Engineer: The target is a Streptomyces SsgA family sporulation and cell division regulator: MEAEVRAMVPMELETGEDGAGRAPLSAELAYAAADPFAVTMTFYCDGDEVTRWRLDRQQLAEGCRYPVGEGDVRIAPAPGAARGTRVRVELLGTPGPAGRDRAVLYAATADVTAFLATAHAVVPPGEERVCLDDLVSRLVREASPASPEATPTFPVEDHLPR

The starting design is a 74-residue minibinder: SPSRAERVARMLERRGSPGLADLVRIADEGDPAALEILEAVLRYVERRRRNREMGEIYEGLRPVVEELARRARR

Computed backbone of the complex, before any changes:
């Protein structure tokens, strides 16, 4: 299913060992009624897609106002002087032998909330509809022998410039 | 009177989810693969329970899945 609304949003990635550096990158935010609980963020470097993440639409909206998320995606208003103007998105990669990759990104709150307004116009909050039988069918296929993917999780290390 | 699993399966049919209803019945018969899939569905609707429909499905499914999980551990 193609996205019904999308927006390119400039973002900044924390860089360096202490997180003091900033590197610009672009993200496309996308939304479709067929996947009504999710916002897709696709990150680009030098015009090439690096990685894609599915974020919970409600958590993205709430994260603009207060910290949310516990697993691989954490979203909060940016700390300090940027509070109220920027949102902080923390992405944690799949654990591996060398530990977990971690990326922290910032976007203008106004850009995120403007995109969310367009997504909420497609499907208002609380009016999300999914076909649970399609979910069941997908889960049955993934339970077949040697299904390697339960949930799409892209390695953070492959996604972001270092 | 019908079992809790059968009542929930009938509710799911009324909501347009006959495949999920069948999954509940199969898990109630003791199929461990059906139970695993049903547990994944429960986690999905739980995370989204602020949505009215997902929350209602969550509240119906949760006690059935918990009972079936307890039964499977015996």
């Amino acid at each position: 299913m193609e996205a019904e609304v999308r927006a390119m949003v400039p973002m900044e990635l924390e860089t360096g060992e202490d997180g003091a550096g900033r590197a610009p990158l672009s993200a496309e935010l996308a939304y479709a009624a067929a996947d009504p609980f999710a916002v897709t963020m696709t990150f680009y470097c030098d015009g090439d897609e690096v990685t894609r993440w599915r974020l919970d639409r409600q958590q993205l909206a709430e994260g603009c106002r207060y910290p949310v998320g516990e697993g691989d995606v954490r979203i909060a208003p940016a700390p300090g002087a940027a509070r109220g103007t920027r949102v902080r998105v923390e992405l944690l990669g799949t654990p591996g032998p060398a530990g977990r990759d971690r990326a922290v990104l910032y976007a203008a709150t106004a850009d995120v909330t403007a995109f969310l307004a367009t997504a909420h116009a497609v499907v208002p909050p609380g009016e999300e509809r999914v076909c649970l039988d399609d979910l069941v069918s997908r889960l049955v296929r993934e339970a077949s022998p040697a299904s390697p993917e339960a949930t799409p999780t892209f390695p953070v290390e492959d996604h972001l410039p270092r | 009177s019908p079992s809790r699993a059968e009542r929930v399966a009938r509710m799911l049919e009324r909501r347009g989810s006959p495949g999920l209803a069948d999954l509940v019945r199969i898990a109630d018969e003791g199929d461990p693969a059906a139970l695993e899939i049903l547990e994944a569905v429960l986690r999905y609707v739980e995370r989204r329970r602020r949505n009215r429909e997902m929350g209602e499905i969550y509240e119906g499914l949760r006690p059935v899945v918990e009972e079936l999980a307890r039964r499977a551990r015996r």

Where does it sit?

Analyst: Against a largely hydrophobic helical stretch of the target, L132 to A143, and the preceding loop, P125 to C131, with the target's F37, D56, Q58 and Q59 also in the site. All structures and binding outcomes here come from computation, not experiment.

Engineer: The first variant combines P18G, L20E and I57V. In binder helix 2, P18 grazes target D133, while L20 packs against L132 and V136 and hydrogen-bonds to D133 through its backbone. I57, in helix 4, touches L132. What happens?

Analyst: The variant is predicted to destabilize the complex greatly, leaving no reliable pose. Glutamate may be unwelcome between hydrophobic side chains and an aspartate, though its effect is not isolated.

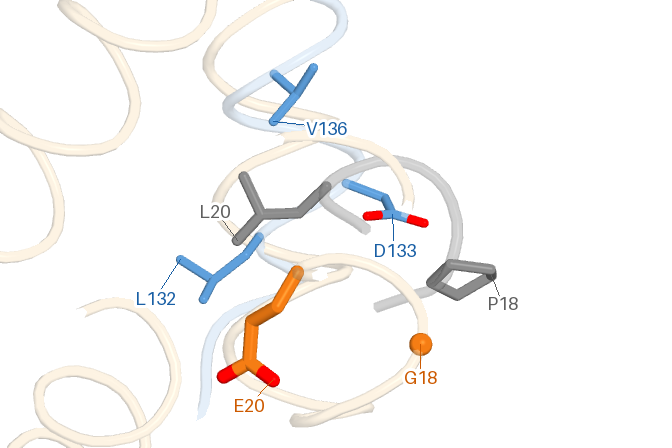
L20E and P18G overlaid on the earlier pose near target L132, D133 and V136, with old side chains gray, new ones orange and target residues blue. These views use one predicted model apiece and draw its polar contacts as dashes; the text counts only contacts that most of the models share.

Engineer: What about V41N and R50K? V41, in helix 3, brushes target L135, V136 and L139; loop residue R50 forms a salt bridge with target E62.

Analyst: A large destabilization is predicted. K50 has no lasting contact, and binder L20 and A40 lose packing on target V136 and L139. The polar N41 probably suits its leucine-rich surroundings poorly.

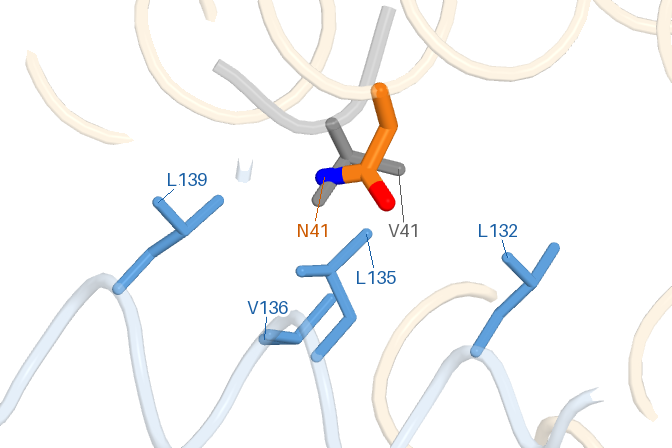
V41N beside target L132, L135, V136 and L139.

Engineer: And S17R, R48Q and R50Q? Loop residue S17 skims target L132 and D133, R48 in helix 3 rests on target F37, and R50 pairs with E62.

Analyst: They are predicted to destabilize the complex severely, with no dependable pose. Losing arginine's flat, charged group against F37 is one possible cause.

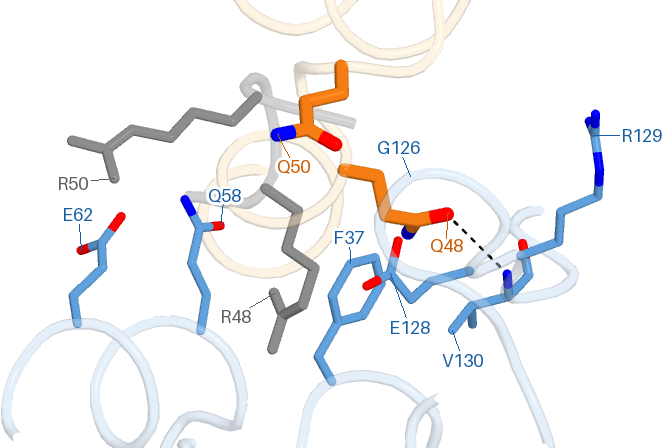
R48Q and R50Q with target F37, Q58, E62 and the loop around E128.

Engineer: Next, L20K, V41I and E53K. L20 and V41 face the target's hydrophobic helix, and E53, in helix 4, grazes target R129.

Analyst: Predicted stability falls sharply, and no pose is trustworthy. K20 would bring charge to a hydrophobic patch, and K53 might repel R129.

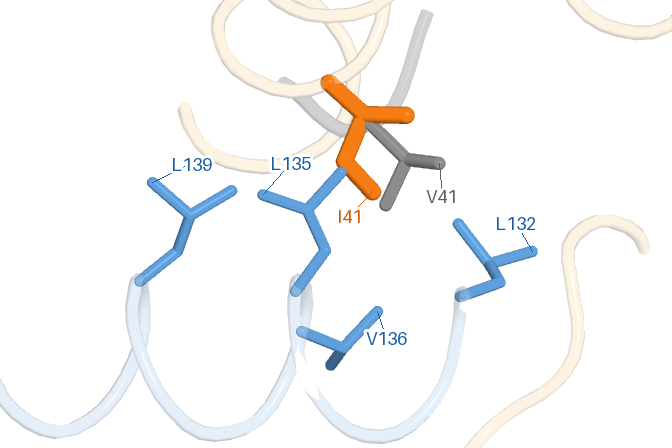
V41I near target L132, L135, V136 and L139.

Engineer: How about I37Y and A40K in helix 3? Both original residues pack against target L139, and I37 also reaches V140.

Analyst: Predicted stability is essentially unchanged, so the starting design remains the current lead. Both replacements keep those contacts, suggesting room for larger side chains here.

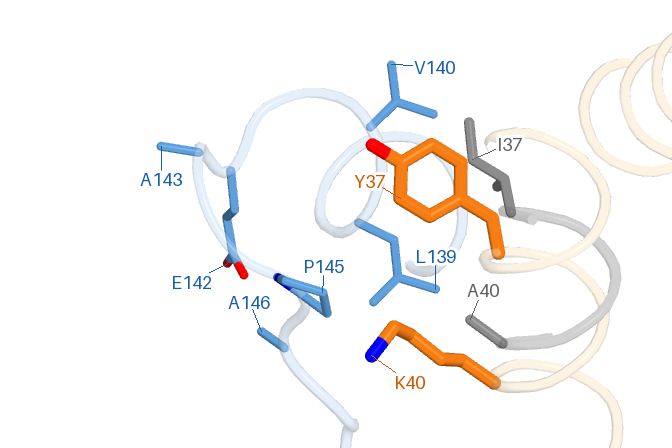
I37Y and A40K near target L139, V140 and A143.

Engineer: Now S17Y, I37S, Y44F and R50Y. S17 skims target L132 and D133, I37 covers L139 and V140, Y44 in helix 3 touches L135, and R50 pairs with E62.

Analyst: This set is predicted to stabilize the complex and becomes the current lead. Y17 packs on target L132, and F44 on F37, L132 and L135. Y50 lies against Q58, P125, G126 and E128, hydrogen-bonding to E128. The added aromatic packing plausibly outweighs the lost salt bridge, the lighter contact from binder S37, and binder N51 and M54 leaving target F37.

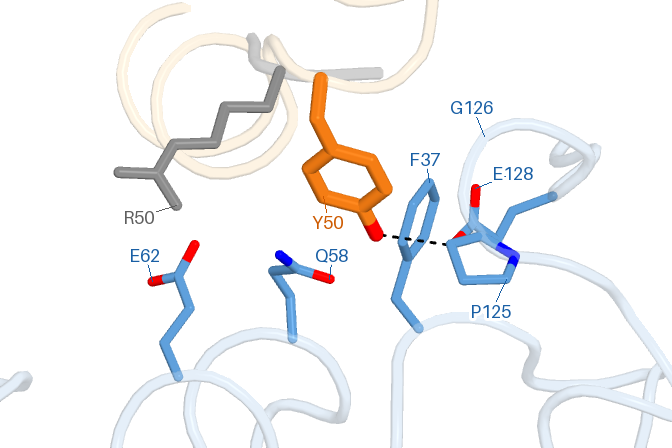
R50Y with target F37, Q58, E62, P125, G126 and E128.

Engineer: From there, R48I, N51G and I57V? R48 now touches target F37 and forms a salt bridge with D56. Loop residue N51 hydrogen-bonds to target G126 and E128, and I57 grazes L132.

Analyst: The prediction is strong destabilization, without a credible pose. Isoleucine cannot form that salt bridge, and glycine has no side chain to grip the target loop; either could matter.

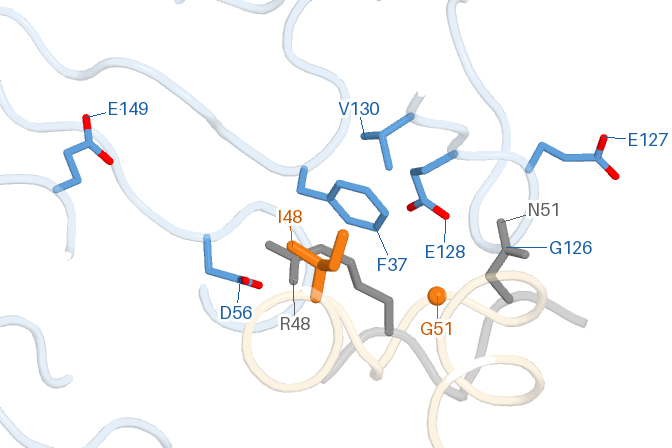
N51G and R48I near target F37, D56, G126 and E128.

Engineer: What do Y17L and R52P do? Y17 packs against target L132, while R52, at the start of helix 4, has no persistent target contact.

Analyst: They are predicted to stabilize the complex, and both enter the current lead. L17 touches target L132 and D133, and P52 meets G126. Binder M54 regains target F37, although L20 leaves L132. Proline often suits a helix's first turn and may steady this one.

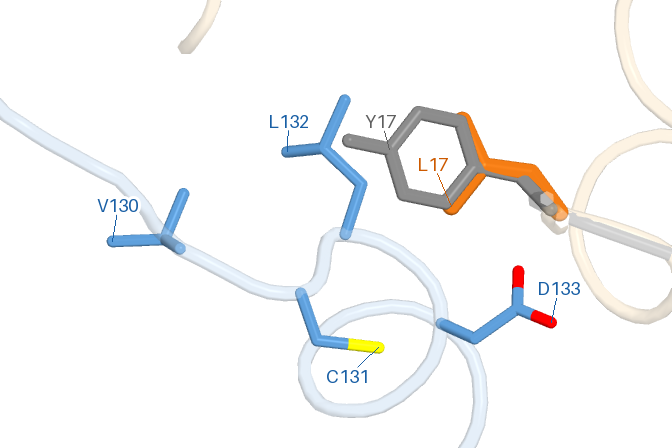
Y17L beside target V130, C131, L132 and D133.

Engineer: Consider L20A, N51F, P52K and I57L. L20 contacts target D133 and V136, N51 bonds to E128, N51 and P52 touch G126, and I57 meets L132.

Analyst: No convincing pose emerges, and the predicted destabilization is large. Alanine offers less packing and phenylalanine lacks asparagine's hydrogen-bonding amide, so two contact regions may suffer together.

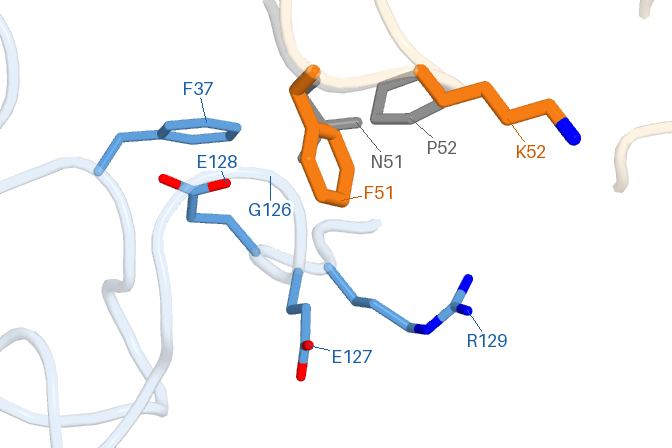
N51F and P52K overlaid on the earlier pose near target F37 and G126 to R129.

Engineer: And L17R with F44S? L17 sits on target L132 and D133, and F44 spans F37, L132 and L135.

Analyst: The pair is predicted to destabilize the complex heavily, leaving the pose uncertain. Serine is probably too small and polar to replace the ring.

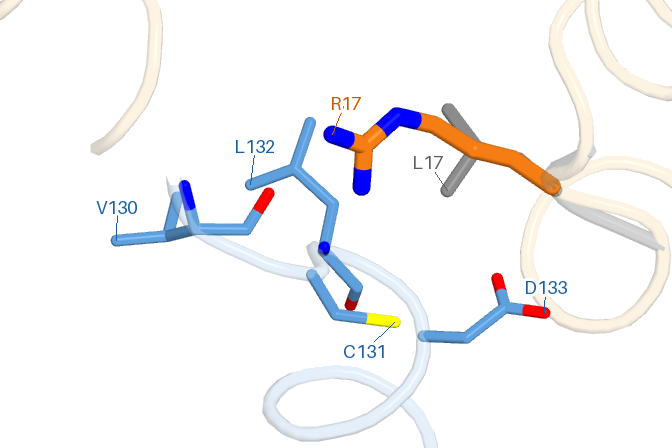
L17R overlaid on the earlier pose beside target V130 to D133.

Engineer: Take L17Q, P18A, R47T and R48Q. L17 and P18 lie by target D133, with L17 also on L132. In helix 3, R47 touches Q59, and R48 engages F37 and D56.

Analyst: Predicted stability drops steeply, with no reliable pose. Glutamine at 48 cannot keep the salt bridge, and at 17 it offers less hydrophobic surface, but their shares are unknown.

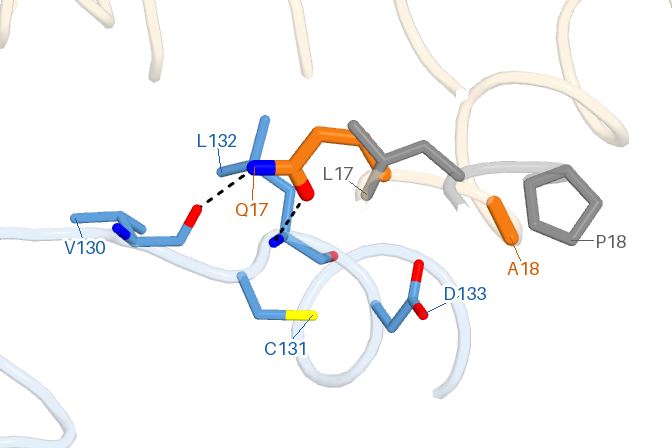
L17Q and P18A beside target V130 to D133.

Engineer: What about S37A and F44H? Binder S37 touches target L139, and F44 packs against target F37, L132 and L135.

Analyst: They are predicted to destabilize the complex greatly. A37 only brushes L139 and V140, and H44 keeps just L135, suggesting that a smaller polar ring is insufficient. Binder R47 and Y50 lose target Q59 and P125, and binder R48 nears the like-charged target R54.

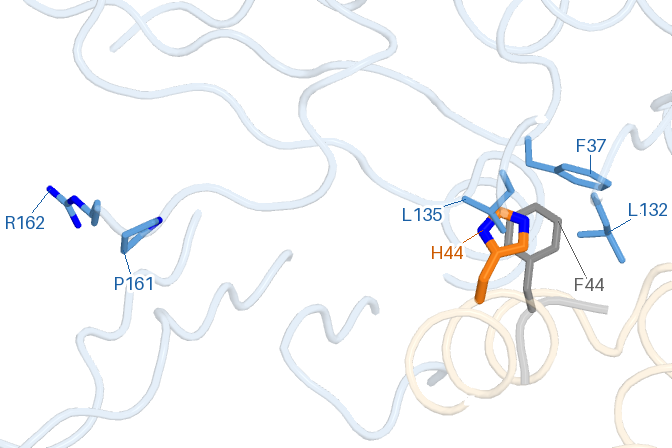
F44H with target F37, L132 and L135.

Engineer: And G16S with F44T? Loop residue G16 grazes target D133, and F44 holds the same hydrophobic cluster.

Analyst: A major destabilization is predicted, with no dependable pose. Threonine likely leaves the cluster underfilled, though losing glycine's flexibility could contribute.

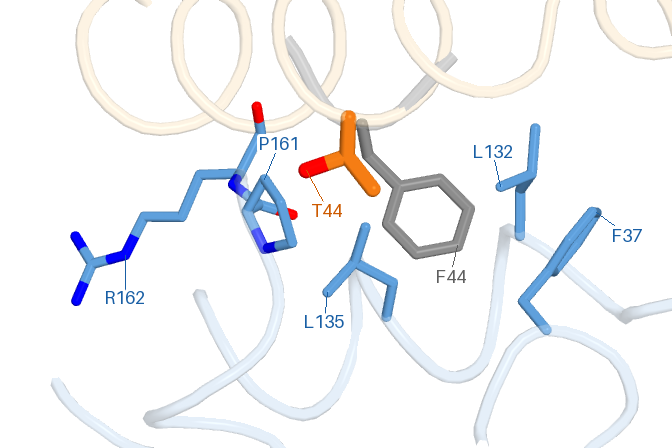
F44T overlaid on the earlier pose near target F37, L132 and L135.

Engineer: Next come M11Y, S37A, A40I and V45F. M11, in helix 1, has no lasting target contact. In helix 3, S37 and A40 touch target L139, and V45 touches L132.

Analyst: These are predicted to destabilize the complex substantially. Y11 and A37 hold no contact, I40 reaches target A143, and F45 meets L135 and V136. Despite some added packing elsewhere, binder G19 and L20 lose their backbone bonds to D133, and L23 leaves V136. The added bulk may displace helix 2.

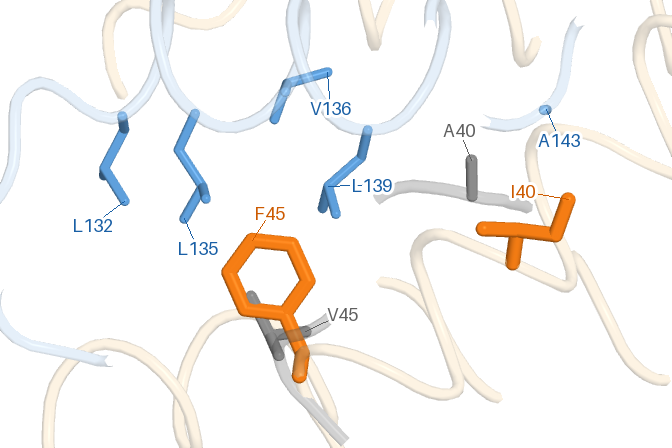
V45F and A40I with target L132, L135, V136, L139 and A143.

Engineer: How do P18R and A40T fare? P18 skims target D133, and A40 packs against L139.

Analyst: They are predicted to destabilize the complex, though less drastically. R18 gains a backbone hydrogen bond to D133, but T40 only grazes L139 and binder L17 leaves D133. The lost packing may outweigh the bond.

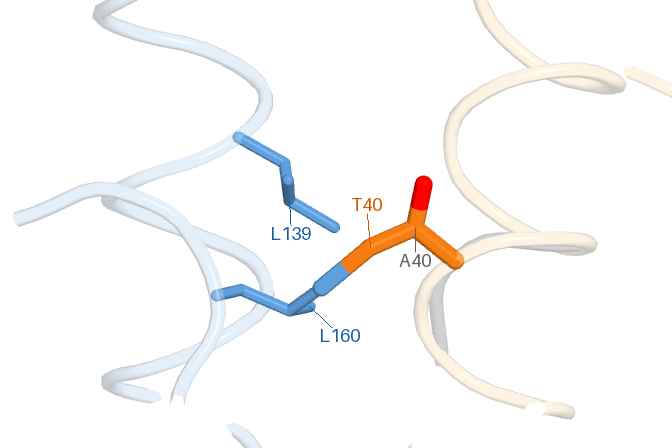
A40T near target L139 and L160.

Engineer: And P18E with V41S? P18 brushes target D133, and V41 lightly touches L135, V136 and L139.

Analyst: Strong destabilization is predicted. The pose shifts, neither new residue holds a contact, and binder L20, L23 and A40 lose packing on target V136 or L139. Valine may support those neighbors, and glutamate could repel D133.

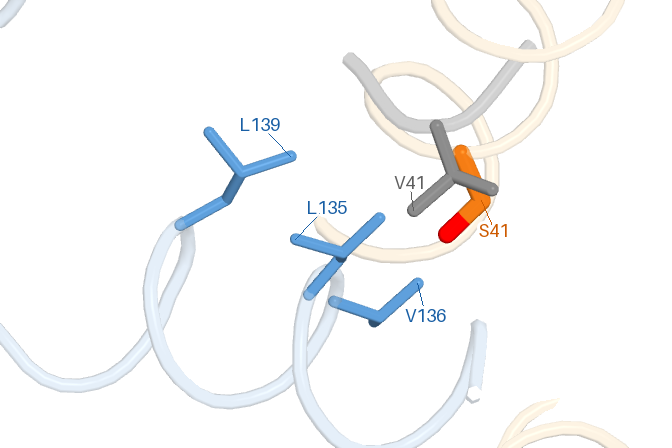
V41S near target L135, V136 and L139.

Engineer: What about L17Y, L23I and D28E? L17 touches target L132 and D133. In helix 2, L23 packs against V136, and D28 has no stable target contact.

Analyst: The variant is predicted to stabilize the complex and becomes the current lead. Y17 packs along target C131, L132 and D133 and hydrogen-bonds to the V130 backbone. I23 keeps V136, E28 stays uninvolved, and binder L20 trades V136 for L132. Tyrosine's reach and hydroxyl may help, which suggests the earlier gain with Y17L owed more to R52P, though neither is isolated.

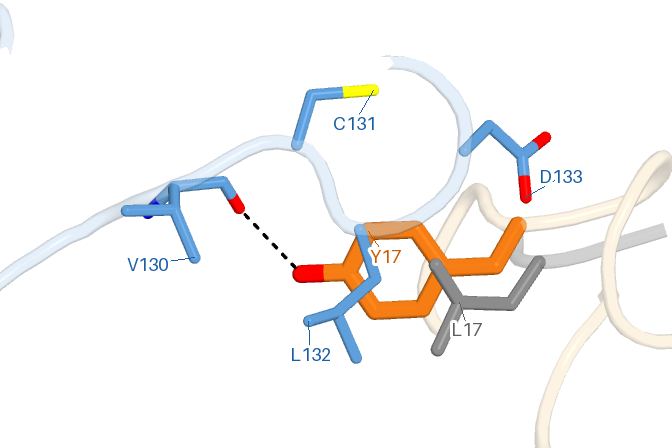
L17Y beside target V130, C131, L132 and D133.

Engineer: Now R43K, F44L and R48E, all in helix 3. R43 grazes target A143, F44 covers F37, L132, L135 and L139, and R48 engages F37 and D56.

Analyst: Predicted stability collapses, leaving no credible pose. E48 would face the like-charged D56, and leucine may underfill the ring's space.

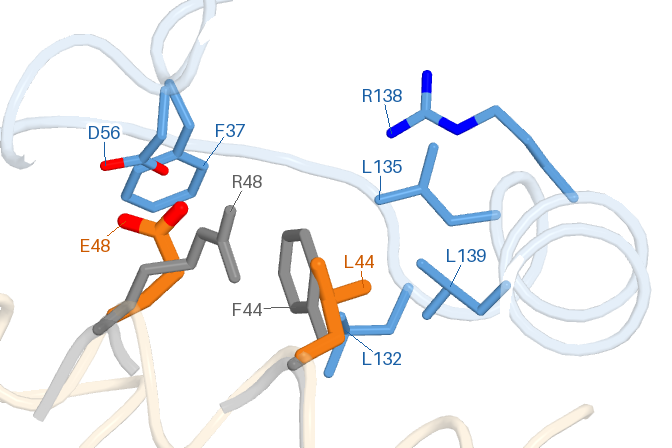
F44L and R48E overlaid on the earlier pose near target F37, D56, L132, L135 and L139.

Engineer: And P18R with N51S? P18 skims target D133, and N51 hydrogen-bonds to the G126 and E128 backbones and to E128's side chain.

Analyst: The pair is predicted to destabilize the complex greatly. R18 again makes a backbone bond to D133, but S51 merely brushes G126 and E128. Serine seems too short for that network, although P18R may share the cost.

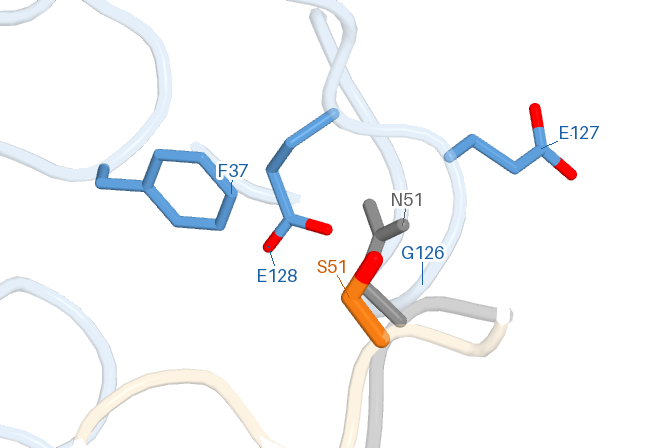
N51S near target F37, G126, E127 and E128.

Engineer: Which design comes out best overall?

Analyst: The current lead, carrying S17Y, L23I, D28E, I37S, Y44F, R50Y and R52P. It has a confidently modelled interface and is predicted to stabilize the complex greatly relative to the start. Its sequence is: SPSRAERVARMLERRGYPGLADIVRIAEEGDPAALESLEAVLRFVERRRYNPEMGEIYEGLRPVVEELARRARR

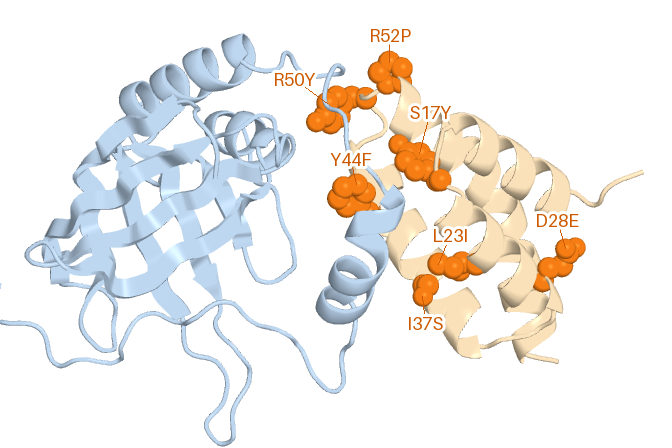
The final complex, with the target pale blue, the binder pale orange and side chains that differ from the start as orange spheres.

Engineer: So what does this target want from a binder?

Analyst: The predictions favor hydrophobic cover along its helix, with polar anchors around it. Binder F44 fills the space among target F37, L132, L135 and L139, supported by nonpolar L20, I23, A40, M54 and I57. The binder's G19 and L20 backbones bond to target D133, and R48 supplies a positive charge for D56. The target loop is held by tyrosines at binder positions 17 and 50, the N51 amide and P52.

Binder position 37 appears tolerant, and the salt bridge to target E62 dispensable. The predictions disfavor smaller or polar residues at 44, charge at 20, polar residues at 41, replacing R48 or N51, and extra bulk at 40 and 45 together. Since every variant carries several mutations, each preference remains an inference.